Redesigning an antibody against a bacterial coiled-coil protein

The surface this antibody covers is built from helices of a bacterial coiled coil domain-containing protein. A row of acidic side chains runs along one side of it, and a small hydrophobic patch and several basic residues lie alongside. All structures here are models, and computation, rather than experiment, decides whether a change strengthens, weakens or maintains binding.

The target sequence is: MALTRADLDKLVQDLKQRRDELRVKMSLARAEARDEWEKLEQKWEELEAKLEAKADKLEDVAEETTENLEAALELAAEELKKGYARIRAML

The starting antibody Fv is: VH: QVQLKESGPGLVAPSQSLSITCTVSGFSLSRYNIHWVRQPPGKGLEWLGVILTNGNAYYNSALMSRLSINRDNSKSQVFLKLNSLQTDDTAIYYCARSRAYTPFYFDYWGQGTLVTVSA VL: DIQMTQSPASLSASVGETVTITCRASENNFGKLAWYQHKQGKSPQLLVYNNNRLYEGVPSRFSGSGSGTQFSLKINSLQPEDFGSYYCQHGSDNSWTFGGGTKLEIK

Modelled complex:
Amino acid sequence: MALTRADLDKLVQDLKQRRDELRVKMSLARAEARDEWEKLEQKWEELEAKLEAKADKLEDVAEETTENLEAALELAAEELKKGYARIRAML
Amino acid sequence: QVQLKESGPGLVAPSQSLSITCTVSGFSLSRYNIHWVRQPPGKGLEWLGVILTNGNAYYNSALMSRLSINRDNSKSQVFLKLNSLQTDDTAIYYCARSRAYTPFYFDYWGQGTLVTVSA
Amino acid sequence: DIQMTQSPASLSASVGETVTITCRASENNFGKLAWYQHKQGKSPQLLVYNNNRLYEGVPSRFSGSGSGTQFSLKINSLQPEDFGSYYCQHGSDNSWTFGGGTKLEIK
């Protein structure tokens, strides 16, 4: 499945909204939820790096490398989605 | 090679408008945000505003009534306009870029252009 | 708006010394901190981004630290080319603010 720039922007916006809604609640969260949150923030930074790498390659025609990066983006996004759902359940 | 270059009027009278153009090469304005930063003589860096890849602009609240930023992606140009100039608008004006998904810092800067506002 | 308080405003040091410059944000809005070197007559140059990541090509004697509201730039074993001005800059998705700057002068 090929991701366009518009697909990337929508993915980022959806995840970012989920993240922003939870982020404001973390100062009052229990230690268990805060520890999980810190792990998810590390994964968010990894996603940001992958997004920038994909954005760079949309101007590059290296198709095989792009496909592997798309798979990694989809896995990272799903992991974050599941993680934010876990945090929400802890709150 | 990534380059940004500012082109401005040099000397401008008070009450007039300043127009500066940032011409970029080695990257696309569809991928990078362009910020404007100035430094008055003997003072620090002051962030002025940004035009994002989606076309939205944000401005320093102290200047937003006088400031507009626009772009023309086909010409690889971003335009700063500052109205109602005062002598304390004298500064070196820079354009700088930030990445689309991690826009937090400026990795490349232009060389700057001095604008002097004097009667 | 985030306000950035950078200290000291000026600093004198000798080649070979280690110095630390600090920045404090008025609140924690979960943005990221960058550090720039700015020499007279030149454009600013990125040193550190995302609080503690060293930019490509920057000597390892530079290091950033901190999170939340407190941030520092450390320069180990000062070299002659390190004298100049330094600025912290806080950035988020929609907000960017520079600190007041630190002028680092040779003693």
């Amino acid at each position: 499945m090929a991701l366009t720039r518009a697909d990337l922007d929508k993915l980022v916006q959806d995840l970012k909204q989920r993240r922003d809604e939870l982020r404001v609640k973390m100062s009052l969260a229990r230690a268990e939820a805060r520890d999980e949150w810190e792990k998810l923030e590390q994964k968010w930074e990894e996603l940001e790096a992958k997004l920038e790498a994909k954005a760079d390659k949309l101007e590059d025609v290296a198709e095989e490398t792009t496909e592997n990066l798309e798979a990694a983006l989809e896995l990272a996004a799903e992991e974050l989605k599941k993680g934010y759902a876990r945090i929400r359940a802890m709150l | 090679q990534v380059q940004l270059k500012e082109s401005g009027p040099g000397l401008v009278a008070p009450s007039q408008s300043l127009s500066i153009t940032c011409t970029v090469s080695g990257f696309s304005l569809s991928r990078y945000n362009i910020h404007w930063v100035r430094q008055p003589p003997g003072k620090g860096l002051e962030w002025l505003g940004v035009i994002l890849t989606n076309g939205n602009a944000y401005y320093n609240s102290a200047l937003m009534s006088r400031l507009s930023i626009n772009r023309d992606n086909s010409k690889s140009q971003v335009f700063l306009k500052l109205n109602s100039l005062q002598t304390d608008d004298t500064a070196i004006y820079y354009c700088a870029r930030s990445r689309a998904y991690t826009p937090f810092y400026f990795d490349y800067w232009g060389q700057g252009t001095l604008v002097t506002v004097s009667a | 708006d985030i306000q950035m308080t950078q200290s000291p405003a000026s600093l004198s040091a000798s080649v070979g010394e280690t110095v630390t410059i600090t920045c404090r944000a008025s609140e924690n809005n979960f943005g990221k901190l960058a550090w720039y070197q700015h020499k007279q007559g030149k454009s600013p140059q990125l040193l550190v981004y995302n609080n503690n990541r060293l930019y490509e090509g920057v000597p390892s004697r530079f290091s950033g630290s901190g999170s939340g509201t407190q941030f520092s730039l450390k320069i180990n074993s000062l070299q002659p080319e390190d004298f100049g001005s330094y600025y912290c800059q806080h950035g988020s998705d929609n907000s960017w603010t520079f600190g007041g700057g630190t002028k680092l002068e040779i003693k």

Numbering runs sequentially along each chain, without an antibody numbering scheme. Antibody residues are labelled heavy-chain or light-chain, and residues with no chain label belong to the target. Each variant is compared with the parent sequence, meaning the best design so far.

In the starting model, the heavy-chain CDR-H3 loop occupies the middle of the site. Heavy-chain Tyr101 lies against Val12, Leu51 and Ala55 and hydrogen-bonds to Arg5 and Asp9, while heavy-chain Arg99 forms salt bridges with Glu52 and Asp56. Light-chain Lys32 pairs with Glu45, and light-chain Asp93 with Lys16.

The first variant combines heavy-chain Arg99Phe and Tyr101Ser with light-chain Arg53Ser, and is predicted to diminish binding sharply. No reliable complex emerges, so the explanation must be inferred from the old contacts. Phenylalanine cannot pair with Glu52 and Asp56, and serine is too small to cover Val12 and Leu51. Light-chain Arg53, in CDR-L2, only grazes Glu45 and seems a less likely cause.

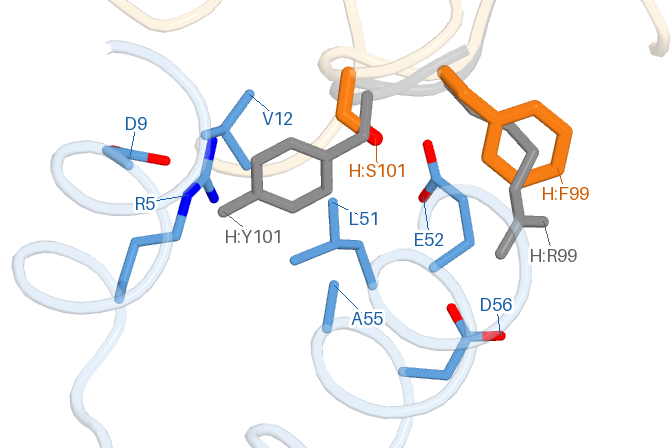
Heavy-chain Tyr101Ser and Arg99Phe are laid onto the parent's pose near Val12, Leu51, Glu52 and Asp56, with old side chains gray, new ones orange and target residues blue. Here and below, any dashes link polar atoms that lie close in one sampled model; the text goes by what most predictions agree on, which may be fewer bonds.

Heavy-chain Phe104Arg together with light-chain Phe30Tyr is predicted to boost binding. In CDR-H3, a nonpolar ring resting against Glu48 gives way to an arginine that forms a salt bridge with it, a more natural partner for a carboxylate. In CDR-L1, the tyrosine keeps the contact with Arg23 and also reaches Met26 and Trp37. Either may account for the gain, which comes despite heavy-chain Thr53 losing its hydrogen bond to Arg5. Both mutations enter the parent sequence.

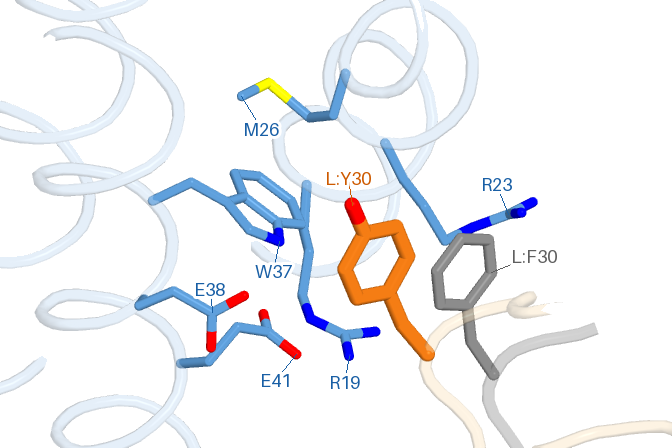
Light-chain Phe30Tyr is shown with Arg23, Met26 and Trp37.

With heavy-chain Tyr101Gly and Arg104Tyr, the prediction is for greatly diminished binding. The antibody cannot be placed with confidence. Glycine removes the ring that covers Leu8, Val12 and Leu51, and tyrosine gives up the charge facing Glu48, so both hydrophobic and electrostatic contact are probably lost.

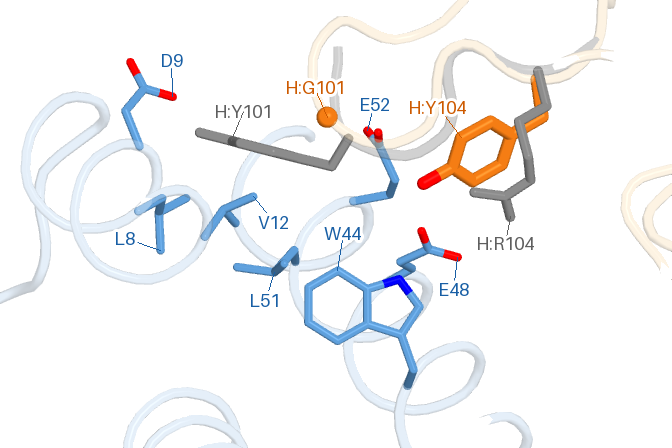
Heavy-chain Tyr101Gly and Arg104Tyr are overlaid on the parent's pose beside Leu8, Val12, Glu48 and Leu51.

Heavy-chain Ser30Tyr, Arg31Lys and Tyr101Phe are predicted to leave binding about the same. In CDR-H1, the new tyrosine finds no lasting partner, and the lysine lacks the salt bridges that arginine makes to Glu52, Asp56 and Glu59. The phenylalanine cannot hydrogen-bond to Asp9, but it still covers Leu8, Val12 and Leu51 and also touches Arg5 and Ala55. This suggests that the ring matters more than its hydroxyl, although gains and losses could be cancelling. The parent sequence is retained.

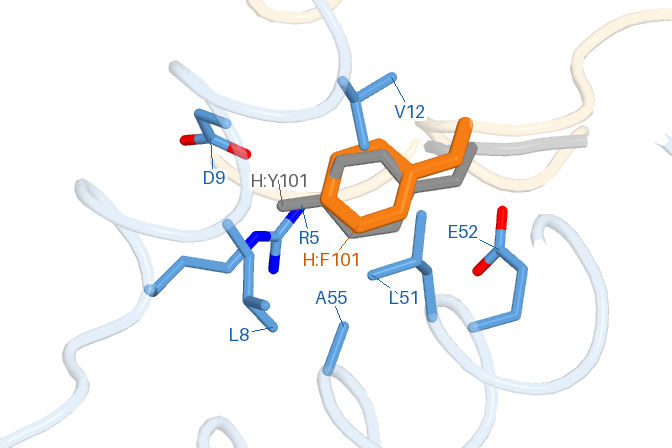
Heavy-chain Tyr101Phe is shown among Leu8, Asp9, Val12, Leu51 and Ala55.

The combination of heavy-chain Ser30Tyr, Tyr101His and Thr102Ile is predicted to diminish binding severely. It yields no dependable model of the complex. Since the first mutation also occurs in the preceding variant, suspicion falls on the others. Histidine is smaller and more polar than tyrosine, a poorer match for Val12 and Leu51, and isoleucine brings a purely nonpolar side chain to where threonine sits by Glu48 and Glu52.

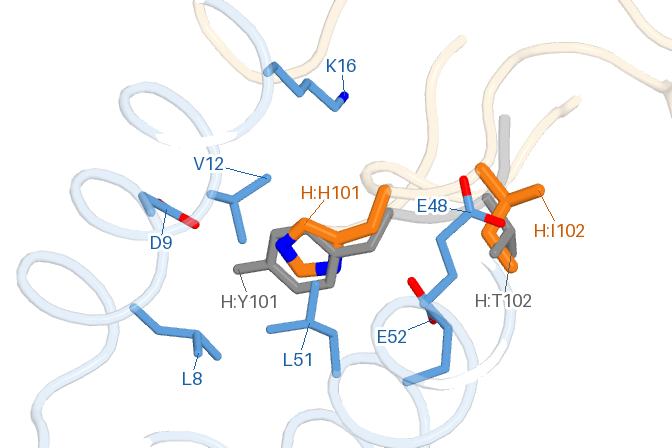
Heavy-chain Tyr101His and Thr102Ile appear with Val12, Glu48, Leu51 and Glu52.

Heavy-chain Arg99His, accompanied by light-chain Tyr30Gln and Asn50Ser, is also predicted to diminish binding greatly. The binding arrangement is left uncertain. Histidine is mostly uncharged at neutral pH and is unlikely to keep the salt bridges to Glu52 and Asp56, while glutamine offers no ring to Arg23, Met26 and Trp37. The replaced asparagine has only a marginal contact with Glu45.

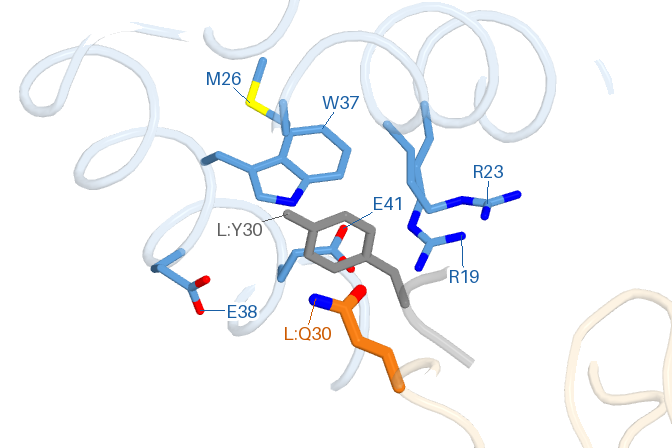
Light-chain Tyr30Gln is drawn beside Arg23, Met26 and Trp37.

Pairing heavy-chain Tyr32Arg with Arg99Tyr is predicted to diminish binding. The new arginine in CDR-H1, replacing a tyrosine that hardly reaches Asp56 and Glu59, takes over the salt bridges to Glu52 and Asp56. The new tyrosine in CDR-H3 simply rests against Glu52. The charge pairing thus survives, but heavy-chain Arg31 loses its salt bridge to Glu52 and heavy-chain Tyr101 loses touch with Leu8. Other contacts form elsewhere, so the contacts alone do not clearly explain the decline.

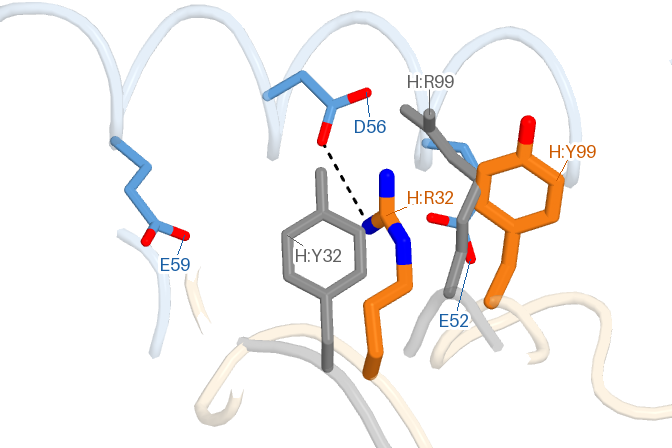
Heavy-chain Arg99Tyr and Tyr32Arg are shown with Glu52, Asp56 and Glu59.

For heavy-chain Tyr101Arg with light-chain Asn29His, the models predict strongly diminished binding. They settle on no convincing complex. The asparagine merely brushes Arg23, so the tyrosine is the likelier loss. Arginine would bring a charge onto the hydrophobic patch of Leu8, Val12 and Leu51, close to the like-charged Arg5.

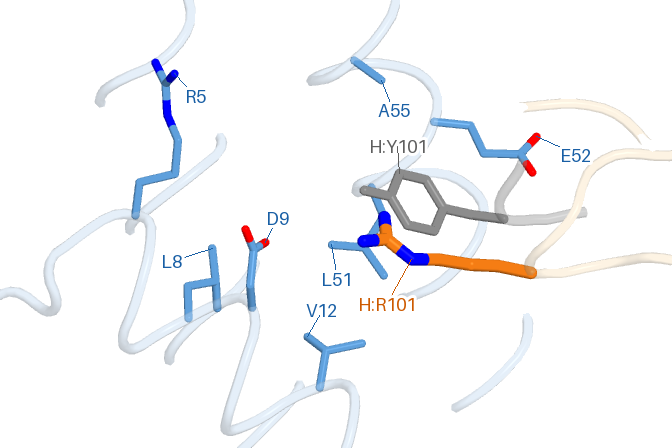
Heavy-chain Tyr101Arg appears with Arg5, Leu8, Val12 and Leu51.

Heavy-chain Arg99Leu plus light-chain Asp93Thr is predicted to diminish binding by a wide margin. Leucine touches Glu52 but cannot form salt bridges, and the threonine in CDR-L3 no longer holds Lys16. The antibody shifts on the target, bringing light-chain Lys32 near the like-charged Arg19. Heavy-chain Arg97 picks up Asp56, but that apparently does not make up for charge pairs lost on both chains.

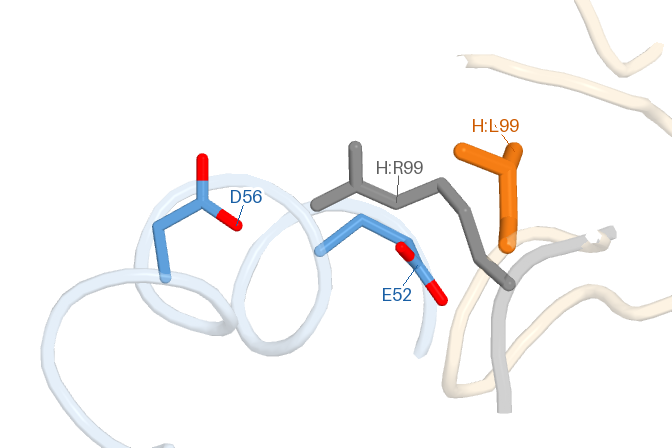
Heavy-chain Arg99Leu is shown next to Glu52 and Asp56.

When heavy-chain Arg99His is combined with Tyr101Leu, the predicted effect is to diminish binding drastically. No trustworthy placement is found. Leucine is hydrophobic but lacks the broad, flat ring that spans the patch. Because the histidine probably also forfeits the salt bridges to Glu52 and Asp56, leucine cannot be judged on its own.

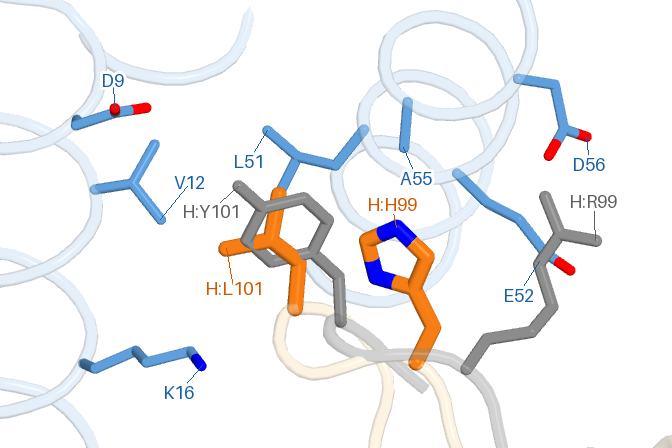
Heavy-chain Tyr101Leu and Arg99His are drawn with Val12, Leu51, Glu52 and Asp56.

Heavy-chain Tyr32Lys and Arg99Gly, along with light-chain Lys32Glu, are predicted to boost binding. The lysine in CDR-H1 takes over the salt bridges to Glu52 and Asp56, the glycine makes little contact, and the backbone of heavy-chain Ala100 gains a hydrogen bond to Glu52. The light-chain charge reversal trades a salt bridge with Glu45 for one with Arg23. Compared with the earlier Tyr32Arg and Arg99Tyr pair, glycine may leave more room for the incoming positive side chain, though the light-chain mutation could equally explain the difference. All three join the parent sequence.

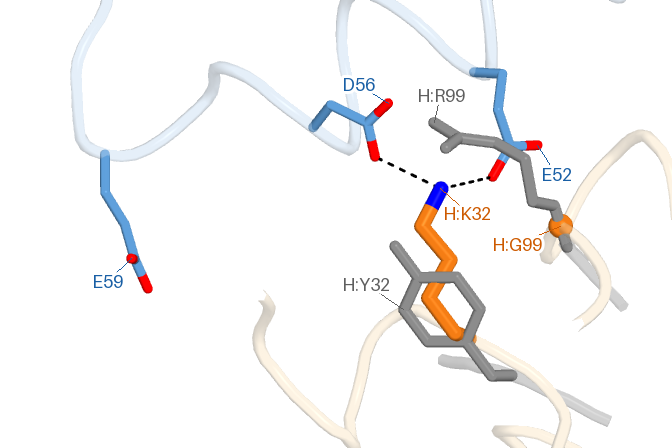
Heavy-chain Arg99Gly and Tyr32Lys appear beside Glu52, Asp56 and Glu59.

A variant carrying heavy-chain Thr102Asn and light-chain Tyr30Lys and Asp93Tyr is predicted to diminish binding steeply. Its position on the target is unresolved. Asparagine may not reproduce the threonine's hydrogen bonding to Glu52, lysine puts a positive charge where a ring lies against Arg23 and Val24, and tyrosine cannot form the salt bridge to Lys16. Any of these could contribute.

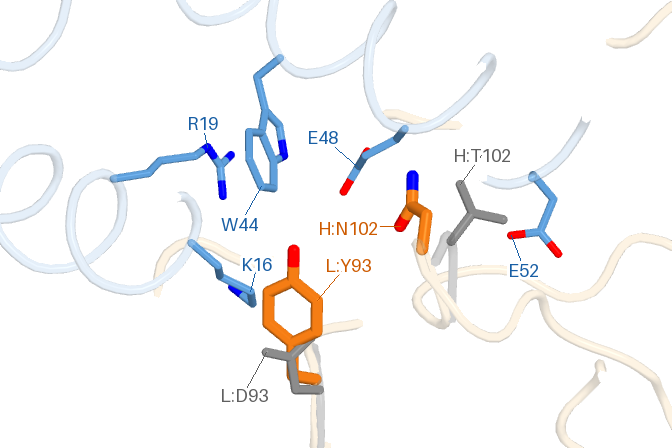
Light-chain Asp93Tyr and heavy-chain Thr102Asn are laid onto the parent's pose near Lys16, Glu48 and Glu52.

Binding is predicted to diminish with heavy-chain Thr102Arg and Arg104His. The new arginine lies along Glu48, Ala49 and Glu52 and keeps the backbone hydrogen bond to Glu52, but it loses the threonine's side-chain hydrogen bond and forms no salt bridge. The histidine has no steady contact, leaving Glu48 without its charged partner. A positive residue near an acidic surface, it seems, still needs the right geometry to pair.

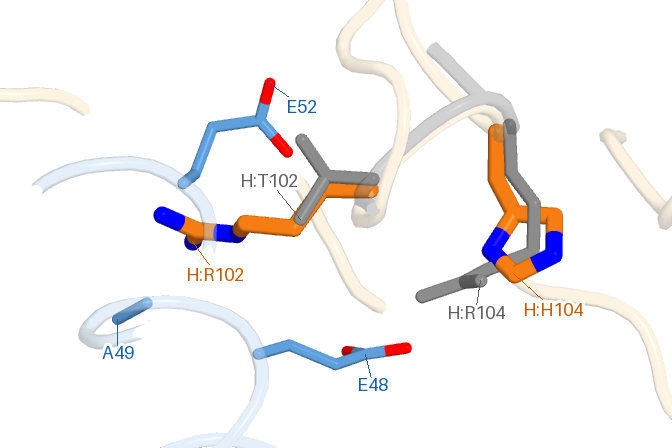
Heavy-chain Thr102Arg and Arg104His are shown with Glu48, Ala49 and Glu52.

Heavy-chain Gly99Thr with light-chain Glu32Phe is predicted to diminish binding dramatically. The modelled complex is too uncertain to interpret. Phenylalanine removes the charge that pairs with Arg23, and a branched threonine may crowd CDR-H3 or restrict a backbone shape that glycine allows near Glu52.

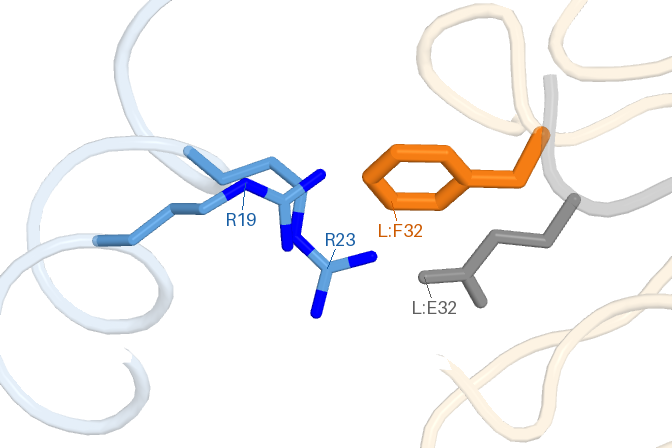
Light-chain Glu32Phe is drawn with Arg19 and Arg23.

Introducing heavy-chain Arg31Pro and light-chain Gly31Arg is predicted to boost binding. In CDR-L1, a glycine with no stable contact becomes an arginine that forms a salt bridge with Glu45, the partner given up by light-chain Lys32Glu. In CDR-H1, proline loses the salt bridge to Glu59 and the contacts with Ala55 and Leu58, but it still rests against Glu59 and removes a positive charge from beside Arg5. Heavy-chain Ser28 now hydrogen-bonds to Glu59, and heavy-chain Tyr101 regains Leu8. The new charge pair and the relieved repulsion may both help, and both mutations pass into the parent sequence.

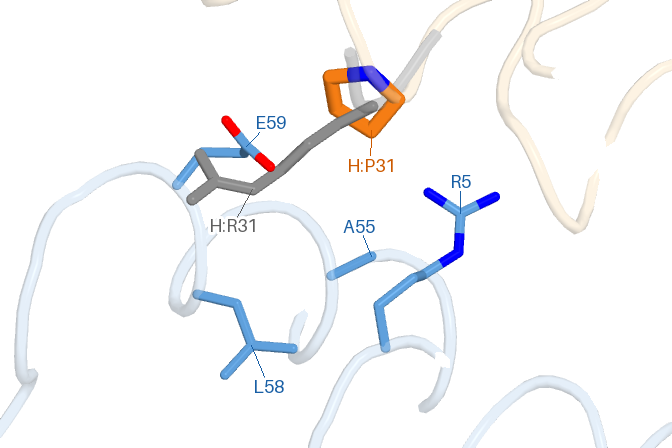
Heavy-chain Arg31Pro is shown with Arg5, Ala55, Leu58 and Glu59.

Heavy-chain Tyr101His and Thr102Arg, joined by light-chain Arg53Pro, are predicted to diminish binding heavily. No credible bound arrangement results. Histidine again replaces the ring on the hydrophobic patch, and arginine removes the threonine hydroxyl beside Glu52. Light-chain Arg53 forms a salt bridge with Glu45 in this parent, which proline cannot keep.

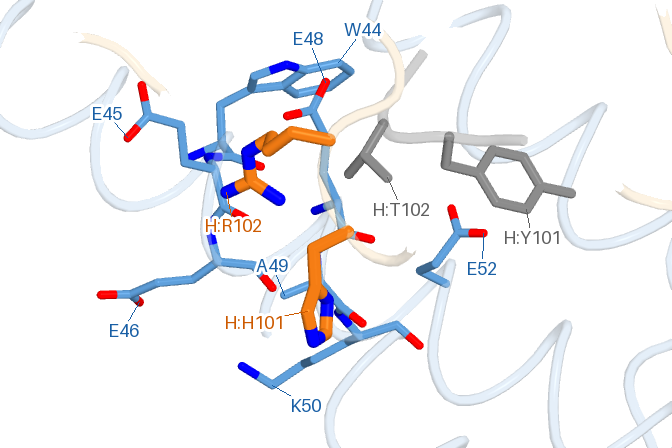
Heavy-chain Tyr101His and Thr102Arg are overlaid on the parent's pose near Glu45, Glu48 and Glu52.

Heavy-chain Pro31Glu and Lys32His with light-chain Arg31His are predicted to diminish binding profoundly. Again the antibody has no well-defined placement. The glutamate would sit beside the like-charged Glu59, and the histidines replace the positive partners of Glu52, Asp56 and Glu45. Each mutation plausibly worsens the match with the acidic row.

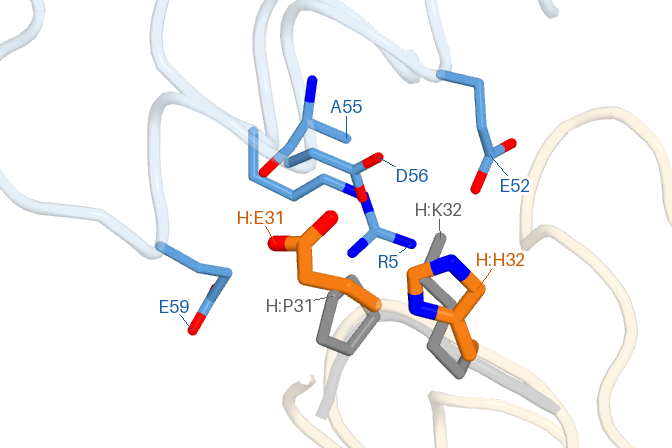
Heavy-chain Pro31Glu and Lys32His are laid onto the parent's pose beside Glu52, Asp56 and Glu59.

The best design overall carries heavy-chain Arg31Pro, Tyr32Lys, Arg99Gly and Phe104Arg and light-chain Phe30Tyr, Gly31Arg and Lys32Glu. Its interface is modelled with confidence, and it is predicted to bind far better than the starting antibody.

Its sequence is: VH: QVQLKESGPGLVAPSQSLSITCTVSGFSLSPKNIHWVRQPPGKGLEWLGVILTNGNAYYNSALMSRLSINRDNSKSQVFLKLNSLQTDDTAIYYCARSGAYTPRYFDYWGQGTLVTVSA VL: DIQMTQSPASLSASVGETVTITCRASENNYRELAWYQHKQGKSPQLLVYNNNRLYEGVPSRFSGSGSGTQFSLKINSLQPEDFGSYYCQHGSDNSWTFGGGTKLEIK

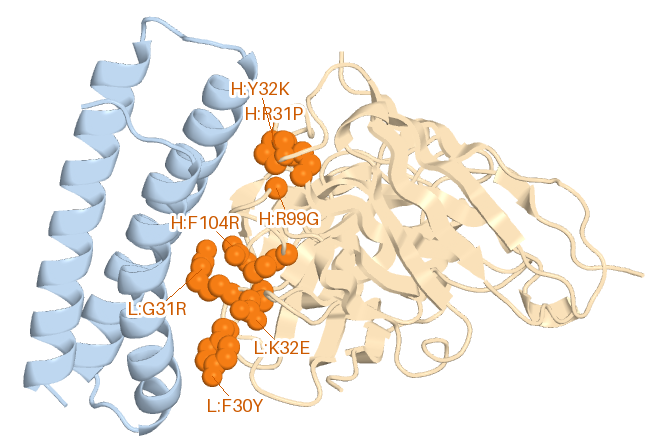
The whole final complex is shown with the target pale blue, the antibody pale orange and the side chains that differ from the start as orange spheres.

For this target, the predictions favor a large aromatic ring at heavy-chain position 101, covering Leu8, Val12, Leu51 and Ala55. Tyrosine adds hydrogen bonds to Arg5 and Asp9, and phenylalanine appears tolerable. Around the ring they favor matched charges: heavy-chain Lys32 for Glu52 and Asp56, heavy-chain Arg104 for Glu48, light-chain Arg31 and Arg53 for Glu45, light-chain Glu32 for Arg23 and light-chain Asp93 for Lys16. They also favor keeping heavy-chain Thr102 against Glu52, a ring at light-chain position 30 beside Arg23, proline at heavy-chain position 31, and glycine at heavy-chain position 99 when the CDR-H1 lysine supplies the charge.

They disfavor small, charged or aliphatic residues, or histidine, at heavy-chain position 101, as well as histidine as a substitute for a full positive charge, like charges side by side, and leaving Glu52 and Asp56 without a positive partner. Because every variant changes several residues at once, these preferences are inferences from combinations of mutations.